Client: Which surface of the target does this antibody Fv cover?

Consultant: A patch of helices and loops on a LytTR family transcriptional regulator from Spirosoma profusum, mixing charged, polar and hydrophobic side chains. All structures and binding changes here are computed, not measured.

Client: Here is the target: MKSTPHLKPHIPDGTPQVSWLLAEGNYTHLHFHNGSQYLLAITLCKVCQRYPYLLRLNKQLAVDPTLIVGWQRLAAKQMIVVLERWGNRQTVVVSRRRIREVRQLLRQIKG

And the starting Fv: VH: QVQLQESGPGLVKPSETLSLTCTVSGFSVSKSQYHWVRQAPGKGLEWLGVIYTEGDTDYNTPFTSRLTISVDTSKNQFSLKLSSVTAADTAVYYCARAKAGLLGHWGQGTLVTVSS VL: EIVLTQSPDFQSVTPKEKVTITCRASQSLSLHLHWYQQKPDQSPKLLIKHAKVLESGIPSRFSGSGSGTDFTLTINSLEAEDAATYYCQQLVSTPYTFGQGTKLEIK

The predicted pose of the binder on its target:
């Protein structure tokens, strides 16, 4: 087991701010902007409700939109975003049913 | 269109329980988050709490011992109970529906007066 | 708990003028601050989301700016119908607090 609690019974209050959530089965990894992380035995869908500022990208990932440094719609049903987290860039596929919402929000926030 | 309407007694005696219901039409109550917000006369908005789609709740700190928010899916309603009320609880009470966490749909509000 | 402090509490304004309202947060919110308009005897209405994005149907004379702890709502060329109380709200952590409000009246 890790020295920090690897499993938390309750969703934390969001201080420090959560930067992204990653699903692993029925578990959710919480990653904070300060680099700390927790594991919850709570599904991503439920955890997202407590952090309404996060943008759901696909079945496995919700992120603070401030982490998105680029995005591209490759086709009507194919979209990617580029995340930057601690100097590393990662391309993420947006699930098809979320493309319209994600694209509209990114245009409004990032211009 | 989604519509929300608060209902309940307009007058409540001190020390009793304030009980309000929000009726949701145009959307299933079980598929969104719902919030209660109040506004004392001449004062600002005060967030009271939220009920999530799974039935869990979060309450504003001063209300954790007195406030209960619940859902009745059969009537498509959610409700607020505030126990041990005083004159300080006199306010207009609003129910609101969250979409992506943003309070975009509000009821008209109902005034509740706490008086002997 | 995140405290939001608005300034000013009250402002008497002339139509056609530019109006600026501020909201200061007790800790960083990034862009996660939202503005509501409440006209007399009406329910609040979402005005600006994510610090700077106008809600659908909101006139372009409204704009928002800022990030972190300092946020600004601007009304460029005020209309008489903009007489209302304006509230900021944070949705970073519960309790999802509001600012104390800024009341605008038309001279």
């Amino acid at each position: 087991m890790k020295s920090t609690p690897h499993l938390k019974p309750h969703i934390p209050d969001g201080t420090p701010q959560v930067s992204w959530l990653l699903a692993e089965g029925n578990y959710t990894h919480l990653h904070f902007h300060n680099g700390s992380q927790y594991l919850l035995a709570i599904t991503l869908c439920k955890v997202c409700q407590r952090y309404p500022y996060l943008l759901r990208l696909n079945k496995q990932l919700a992120v603070d939109p401030t982490l998105i440094v680029g995005w591209q719609r490759l086709a009507a049903k194919q979209m990617i975003v580029v995340l930057e987290r601690w100097g590393n860039r990662q391309t993420v596929v947006v699930s098809r049913r979320r493309i319209r919402e994600v694209r509209q929000l990114l245009r409004q926030i990032k211009g | 269109q989604v519509q929300l309407q608060e209902s309940g007694p307009g007058l409540v005696k001190p020390s009793e329980t304030l009980s309000l219901t929000c009726t949701v039409s145009g959307f299933s109550v079980s598929k969104s988050q719902y919030h209660w917000v109040r506004q004392a006369p001449g004062k600002g908005l005060e967030w009271l709490g939220v009920i999530y789609t799974e039935g869990d709740t979060d309450y504003n700190t001063p209300f954790t011992s007195r406030l209960t928010i619940s859902v009745d899916t059969s009537k498509n309603q959610f409700s607020l109970k505030l126990s041990s009320v005083t004159a300080a609880d006199t306010a207009v009470y609003y129910c609101a529906r969250a979409k992506a966490g943003l309070l975009g749909h509000w009821g008209q509000g109902t005034l509740v007066t706490v008086s002997s | 708990e995140i405290v939001l402090t608005q300034s000013p509490d009250f402002q008497s304004v002339t139509p056609k003028e530019k109006v600026t309202i501020t909201c200061r947060a007790s800790q960083s919110l990034s862009l996660h601050l939202h503005w509501y308009q409440q006209k007399p005897d009406q329910s609040p209405k979402l005005l600006i989301k994510h610090a700077k994005v106008l809600e659908s149907g909101i006139p372009s004379r409204f704009s928002g700016s800022g990030s972190g702890t300092d946020f600004t709502l601007t009304i460029n060329s005020l209309e008489a119908e903009d007489a209302a109380t304006y509230y900021c709200q944070q949705l970073v952590s519960t309790p999802y607090t509001f600012g104390q409000g800024t009341k605008l009246e038309i001279k």

Numbering runs sequentially along each chain. What does light-chain Thr94Gln do?

Consultant: The threonine, in CDR-L3, only grazes target Asp13. The variant is far superior by the score and becomes the parent sequence. The glutamine makes no lasting contact, and although light-chain His32 now rests against target Asp64, the contacts hardly explain so large a gain.

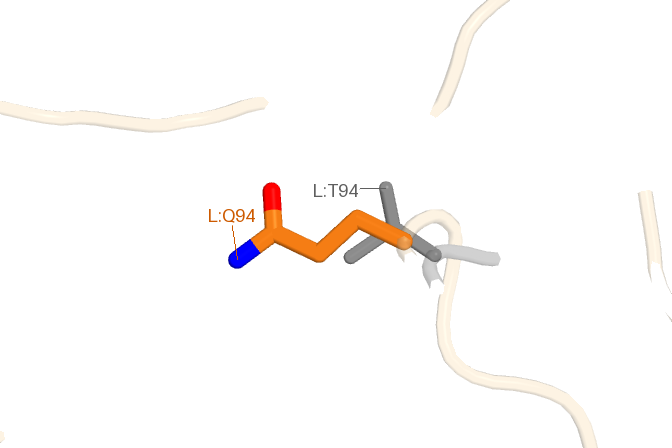
Light-chain Thr94Gln, old side chain gray and new orange, with no target residue (otherwise blue) near enough to draw. Here and below, any dashes link polar atoms that lie close in one sampled model; some don't hold up in repeat predictions, and the text doesn't count them.

Client: What about heavy-chain Ala100Ser/light-chain His32Tyr?

Consultant: The alanine brushes target Pro52; the histidine lies against target Tyr53 and hydrogen-bonds to Asp64. The pair is predicted to be harmful. Tyrosine keeps the histidine's contacts and serine adds little, but light-chain His50 leaves target Leu105, perhaps because the larger ring shifts the light chain.

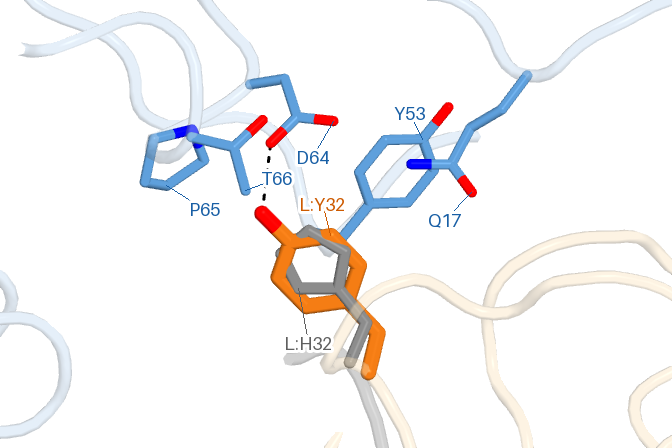
Light-chain His32Tyr with target Tyr53, Asp64 and Pro65.

Client: And heavy-chain Tyr52Ala/Thr53Ile?

Consultant: In CDR-H2, the tyrosine covers target Gln49 and Arg50, and the threonine hydrogen-bonds to that glutamine. By the score, this is far inferior. Isoleucine still holds Gln49, but alanine scarcely reaches it. Heavy-chain Glu54 and Asp56 lose their salt bridges to target Arg50, while heavy-chain Asp58 gains one. Removing the ring may unsettle the arginine.

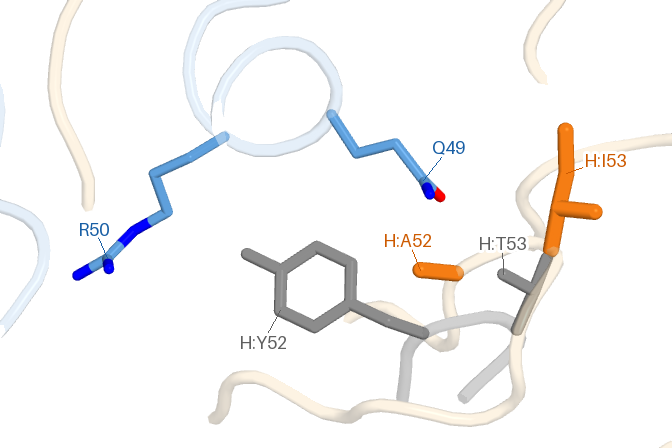
Heavy-chain Tyr52Ala/Thr53Ile with target Gln49 and Arg50.

Client: How does heavy-chain Tyr52Lys/Glu54Gly fare?

Consultant: It replaces the same ring, plus a glutamate engaging target Lys46, Gln49 and Arg50. The variant is inferior by the score. Lysine meets only Gln49, glycine holds nothing, and heavy-chain Asp56 loses its salt bridge. A more positive loop probably suits this basic helix poorly.

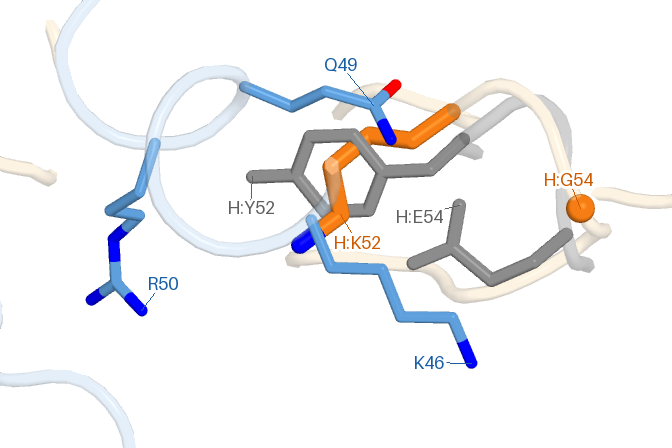
Heavy-chain Tyr52Lys/Glu54Gly with target Lys46, Gln49 and Arg50.

Client: What of heavy-chain Tyr52Phe/light-chain Leu91Arg?

Consultant: The tyrosine lies over target Gln49 and Arg50; the leucine skims target Pro52 and Tyr53. These mutations are predicted to be very harmful. Phenylalanine preserves the ring's packing, while the new arginine presses on Pro52, which light-chain Tyr96 no longer covers. A partly buried charge could be responsible, though the missing hydroxyl may also matter.

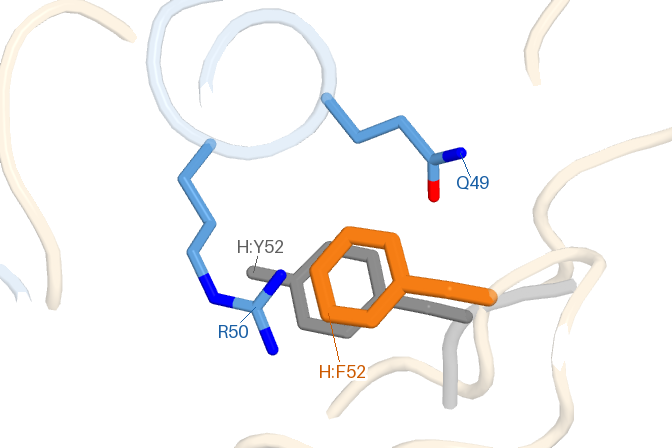
Heavy-chain Tyr52Phe with target Gln49 and Arg50.

Client: And heavy-chain Glu54Tyr/light-chain Val92Tyr?

Consultant: The glutamate pairs with target Arg50; the valine sits against target Gln17 and Tyr53. The score is about level, so the parent sequence stays. Heavy-chain Tyr54 contacts target Lys46 and Gln49 and hydrogen-bonds to Arg50, while light-chain Tyr92 keeps the valine's partners. A new salt bridge from heavy-chain Asp58 may offset the lost acid.

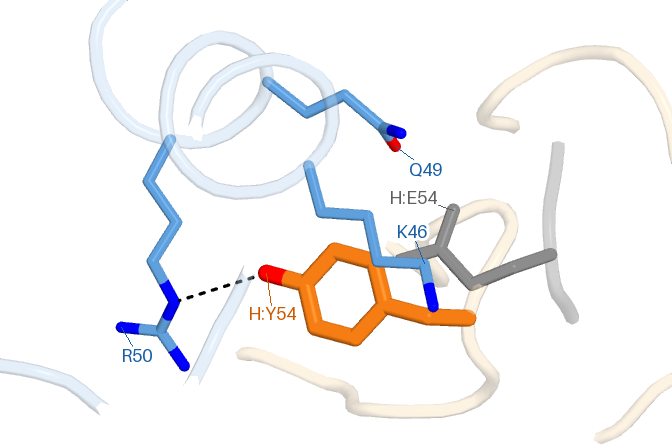
Heavy-chain Glu54Tyr with target Lys46, Gln49 and Arg50.

Client: What happens with heavy-chain Gln33Asn/Ala100Ser?

Consultant: The CDR-H1 glutamine hydrogen-bonds to target Gln49, and the alanine brushes target Pro52. The result is far inferior by the score. Asparagine loses that bond, as does heavy-chain Glu54, and serine merely grazes target Pro52 and Glu101. The shorter amide probably lacks reach, but the serine also appears in an earlier inferior variant and may contribute.

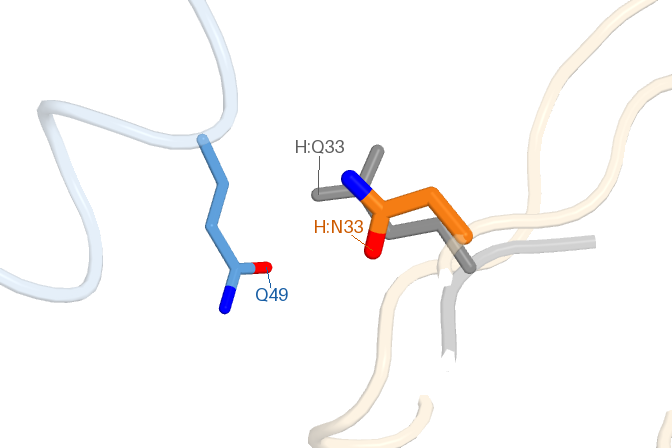
Heavy-chain Gln33Asn with target Gln49.

Client: How about heavy-chain Ala100Lys/light-chain Leu31Ile?

Consultant: Both old residues make only glancing contact, alanine with target Pro52 and leucine with target Ile109. The pair is predicted to be helpful and joins the parent sequence. Lysine forms a salt bridge with target Glu101, and isoleucine nestles against target Thr66 and Ile109. Heavy-chain Asp58 also pairs with target Arg50, and light-chain His32 reaches target Pro65. Charge pairing, closer packing or both could account for the gain.

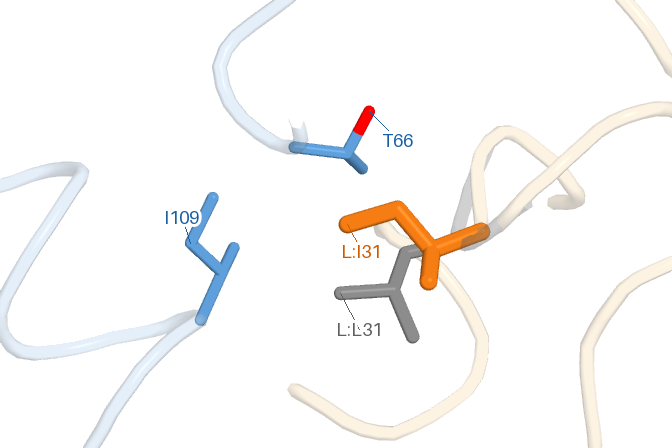
Light-chain Leu31Ile with target Thr66 and Ile109.

Client: And heavy-chain Thr57Tyr/Ala98Leu?

Consultant: Neither old residue consistently touches the target. This variant is superior by the score and becomes the parent sequence. Leucine, in CDR-H3, settles on target Pro52, while tyrosine just skims target Pro5 and Lys8. Heavy-chain Gln33 and Thr53 add hydrogen bonds to target Gln49, although heavy-chain Lys100 loses its salt bridge. Hydrophobic cover for the proline plausibly contributes.

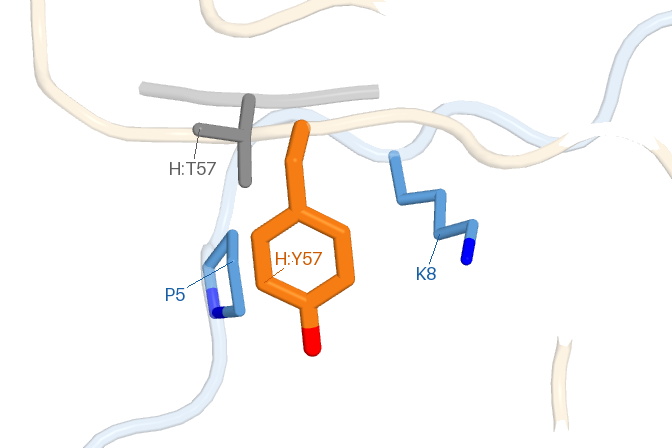
Heavy-chain Thr57Tyr with target Pro5 and Lys8.

Client: What does heavy-chain Leu98Val/light-chain Tyr96Glu do?

Consultant: Both old side chains rest on target Pro52, and the tyrosine hydrogen-bonds to the backbone of target Arg50. The change is predicted to be harmful. Neither replacement keeps a stable contact, probably because valine is too short and glutamate cannot substitute for the ring and its hydroxyl.

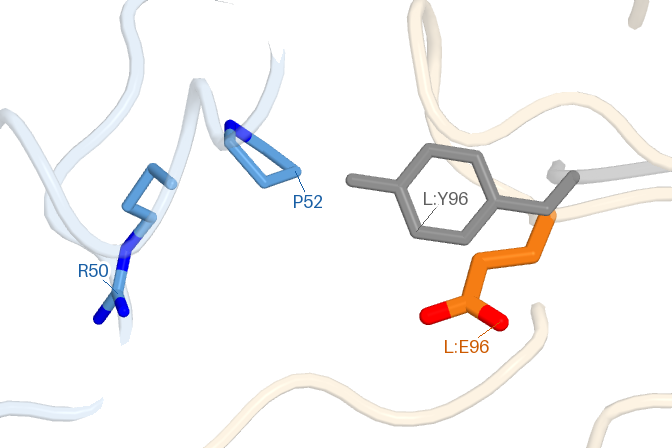
Light-chain Tyr96Glu with target Arg50 and Pro52.

Client: And heavy-chain Tyr57Thr/light-chain Lys52Ser?

Consultant: The tyrosine skims target Pro5 and Lys8; the CDR-L2 lysine lies along target Ile109 and bonds to its backbone. The mutations are predicted to be harmless but bring no gain, and are not kept. Threonine's backbone hydrogen-bonds to target Lys8, while serine loses touch. The lysine's contacts may be dispensable, or offset by the new bond.

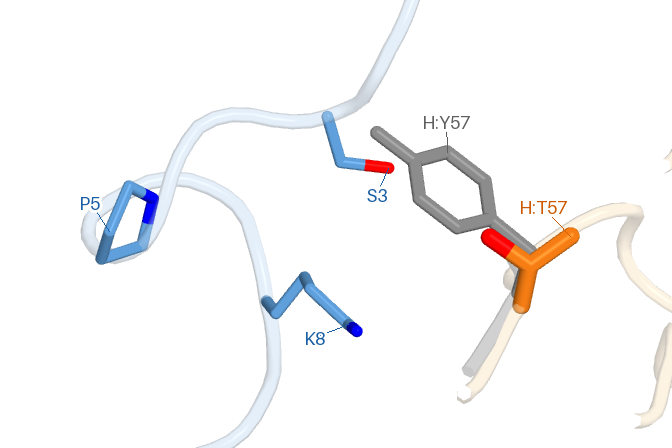
Heavy-chain Tyr57Thr with target Ser3, Pro5 and Lys8.

Client: What about heavy-chain Tyr34Trp/Tyr57Thr?

Consultant: The first tyrosine has no regular target partner, and the second only brushes target Pro5 and Lys8. By the score little changes, and the parent sequence stands. Neither new residue holds the target, suggesting that these positions contribute little directly.

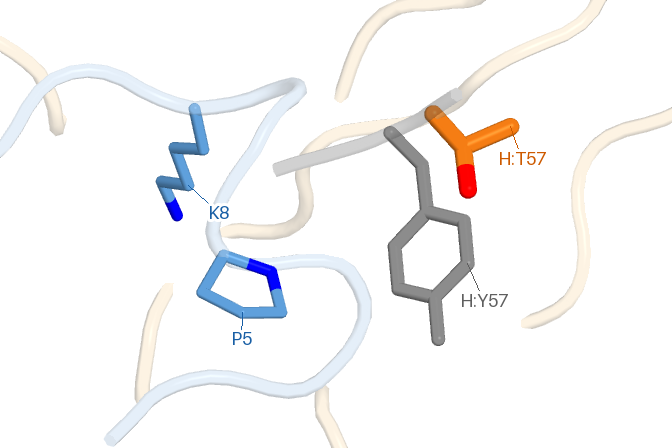
Heavy-chain Tyr57Thr with target Pro5 and Lys8.

Client: How does heavy-chain Glu54Thr/light-chain Ile31Phe do?

Consultant: The glutamate engages target Lys46, Gln49 and Arg50; the isoleucine meets target Thr66 and Ile109. The variant scores about the same and is not carried forward. Threonine retains only Lys46, while phenylalanine adds target Pro65, which light-chain His32 gives up. The neighboring aspartates may be enough to satisfy target Arg50.

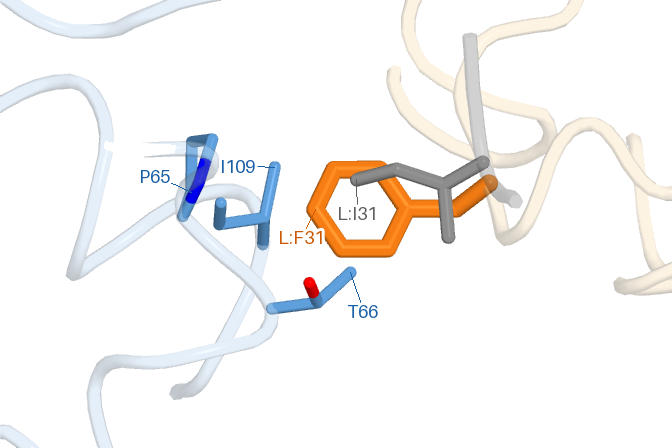
Light-chain Ile31Phe with target Pro65, Thr66 and Ile109.

Client: And heavy-chain Gly101Asp/light-chain Leu91Arg?

Consultant: Both old residues lightly touch target Pro52, the leucine also reaching Tyr53. This combination is predicted to be very harmful. Aspartate presses against the proline, and arginine makes only faint contact. Heavy-chain Lys100 regains its salt bridge, but light-chain His50 leaves target Leu105. Charges beside a nonpolar patch probably lose water without compensation, though neither mutation is tested alone.

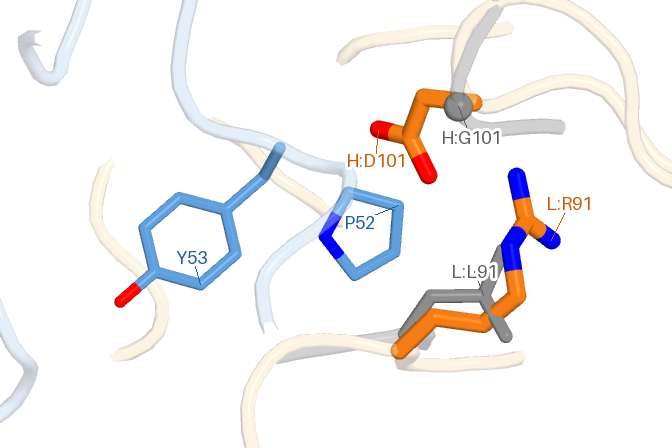
Heavy-chain Gly101Asp/light-chain Leu91Arg with target Pro52 and Tyr53.

Client: What of heavy-chain Tyr57Thr/light-chain Val92Ile?

Consultant: The tyrosine grazes target Pro5 and Lys8, and the valine contacts target Gln17 and Tyr53. The prediction is neutral, leaving the parent sequence unchanged. Threonine has no lasting partner, and isoleucine keeps the valine's, so this spot seems to have room for a larger side chain.

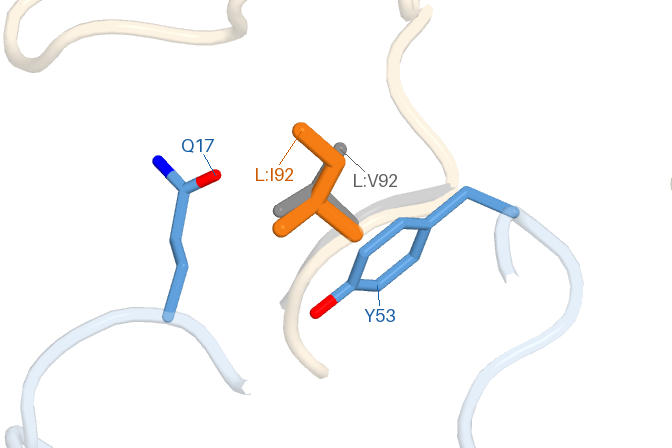
Light-chain Val92Ile with target Gln17 and Tyr53.

Client: Which design is best overall?

Consultant: The one combining heavy-chain Thr57Tyr/Ala98Leu/Ala100Lys with light-chain Leu31Ile/Thr94Gln. It is far superior to the start by the score, and its interface is confidently predicted: VH: QVQLQESGPGLVKPSETLSLTCTVSGFSVSKSQYHWVRQAPGKGLEWLGVIYTEGDYDYNTPFTSRLTISVDTSKNQFSLKLSSVTAADTAVYYCARLKKGLLGHWGQGTLVTVSS VL: EIVLTQSPDFQSVTPKEKVTITCRASQSLSIHLHWYQQKPDQSPKLLIKHAKVLESGIPSRFSGSGSGTDFTLTINSLEAEDAATYYCQQLVSQPYTFGQGTKLEIK

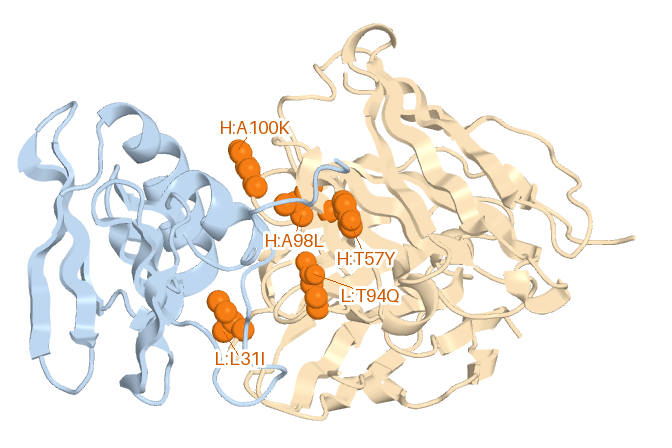
The final complex, target pale blue and binder pale orange, with side chains that differ from the start as orange spheres.

Client: So what does this target want from a binder?

Consultant: Around target Gln49 and Arg50, the predictions favor hydrogen bonds from heavy-chain Gln33 and Thr53, the ring of heavy-chain Tyr52, and nearby acids such as heavy-chain Asp56 and Asp58. Heavy-chain Glu54 appears replaceable by tyrosine or threonine.

At target Pro52 and Tyr53, they favor uncharged packing from heavy-chain Leu98 and light-chain Tyr96 and Val92, where isoleucine or tyrosine can replace the valine. Farther along, they favor light-chain His32 against target Asp64, and a hydrophobic residue at light-chain position 31 against target Thr66 and Ile109. Light-chain Gln94 brings the only gain traceable to a single mutation, despite lacking a steady contact.

The things to avoid are inferred from paired mutations: shortening heavy-chain Gln33, stripping the ring from heavy-chain Tyr52, enlarging light-chain His32, and placing charges beside target Pro52, at light-chain positions 91 and 96 or heavy-chain position 101.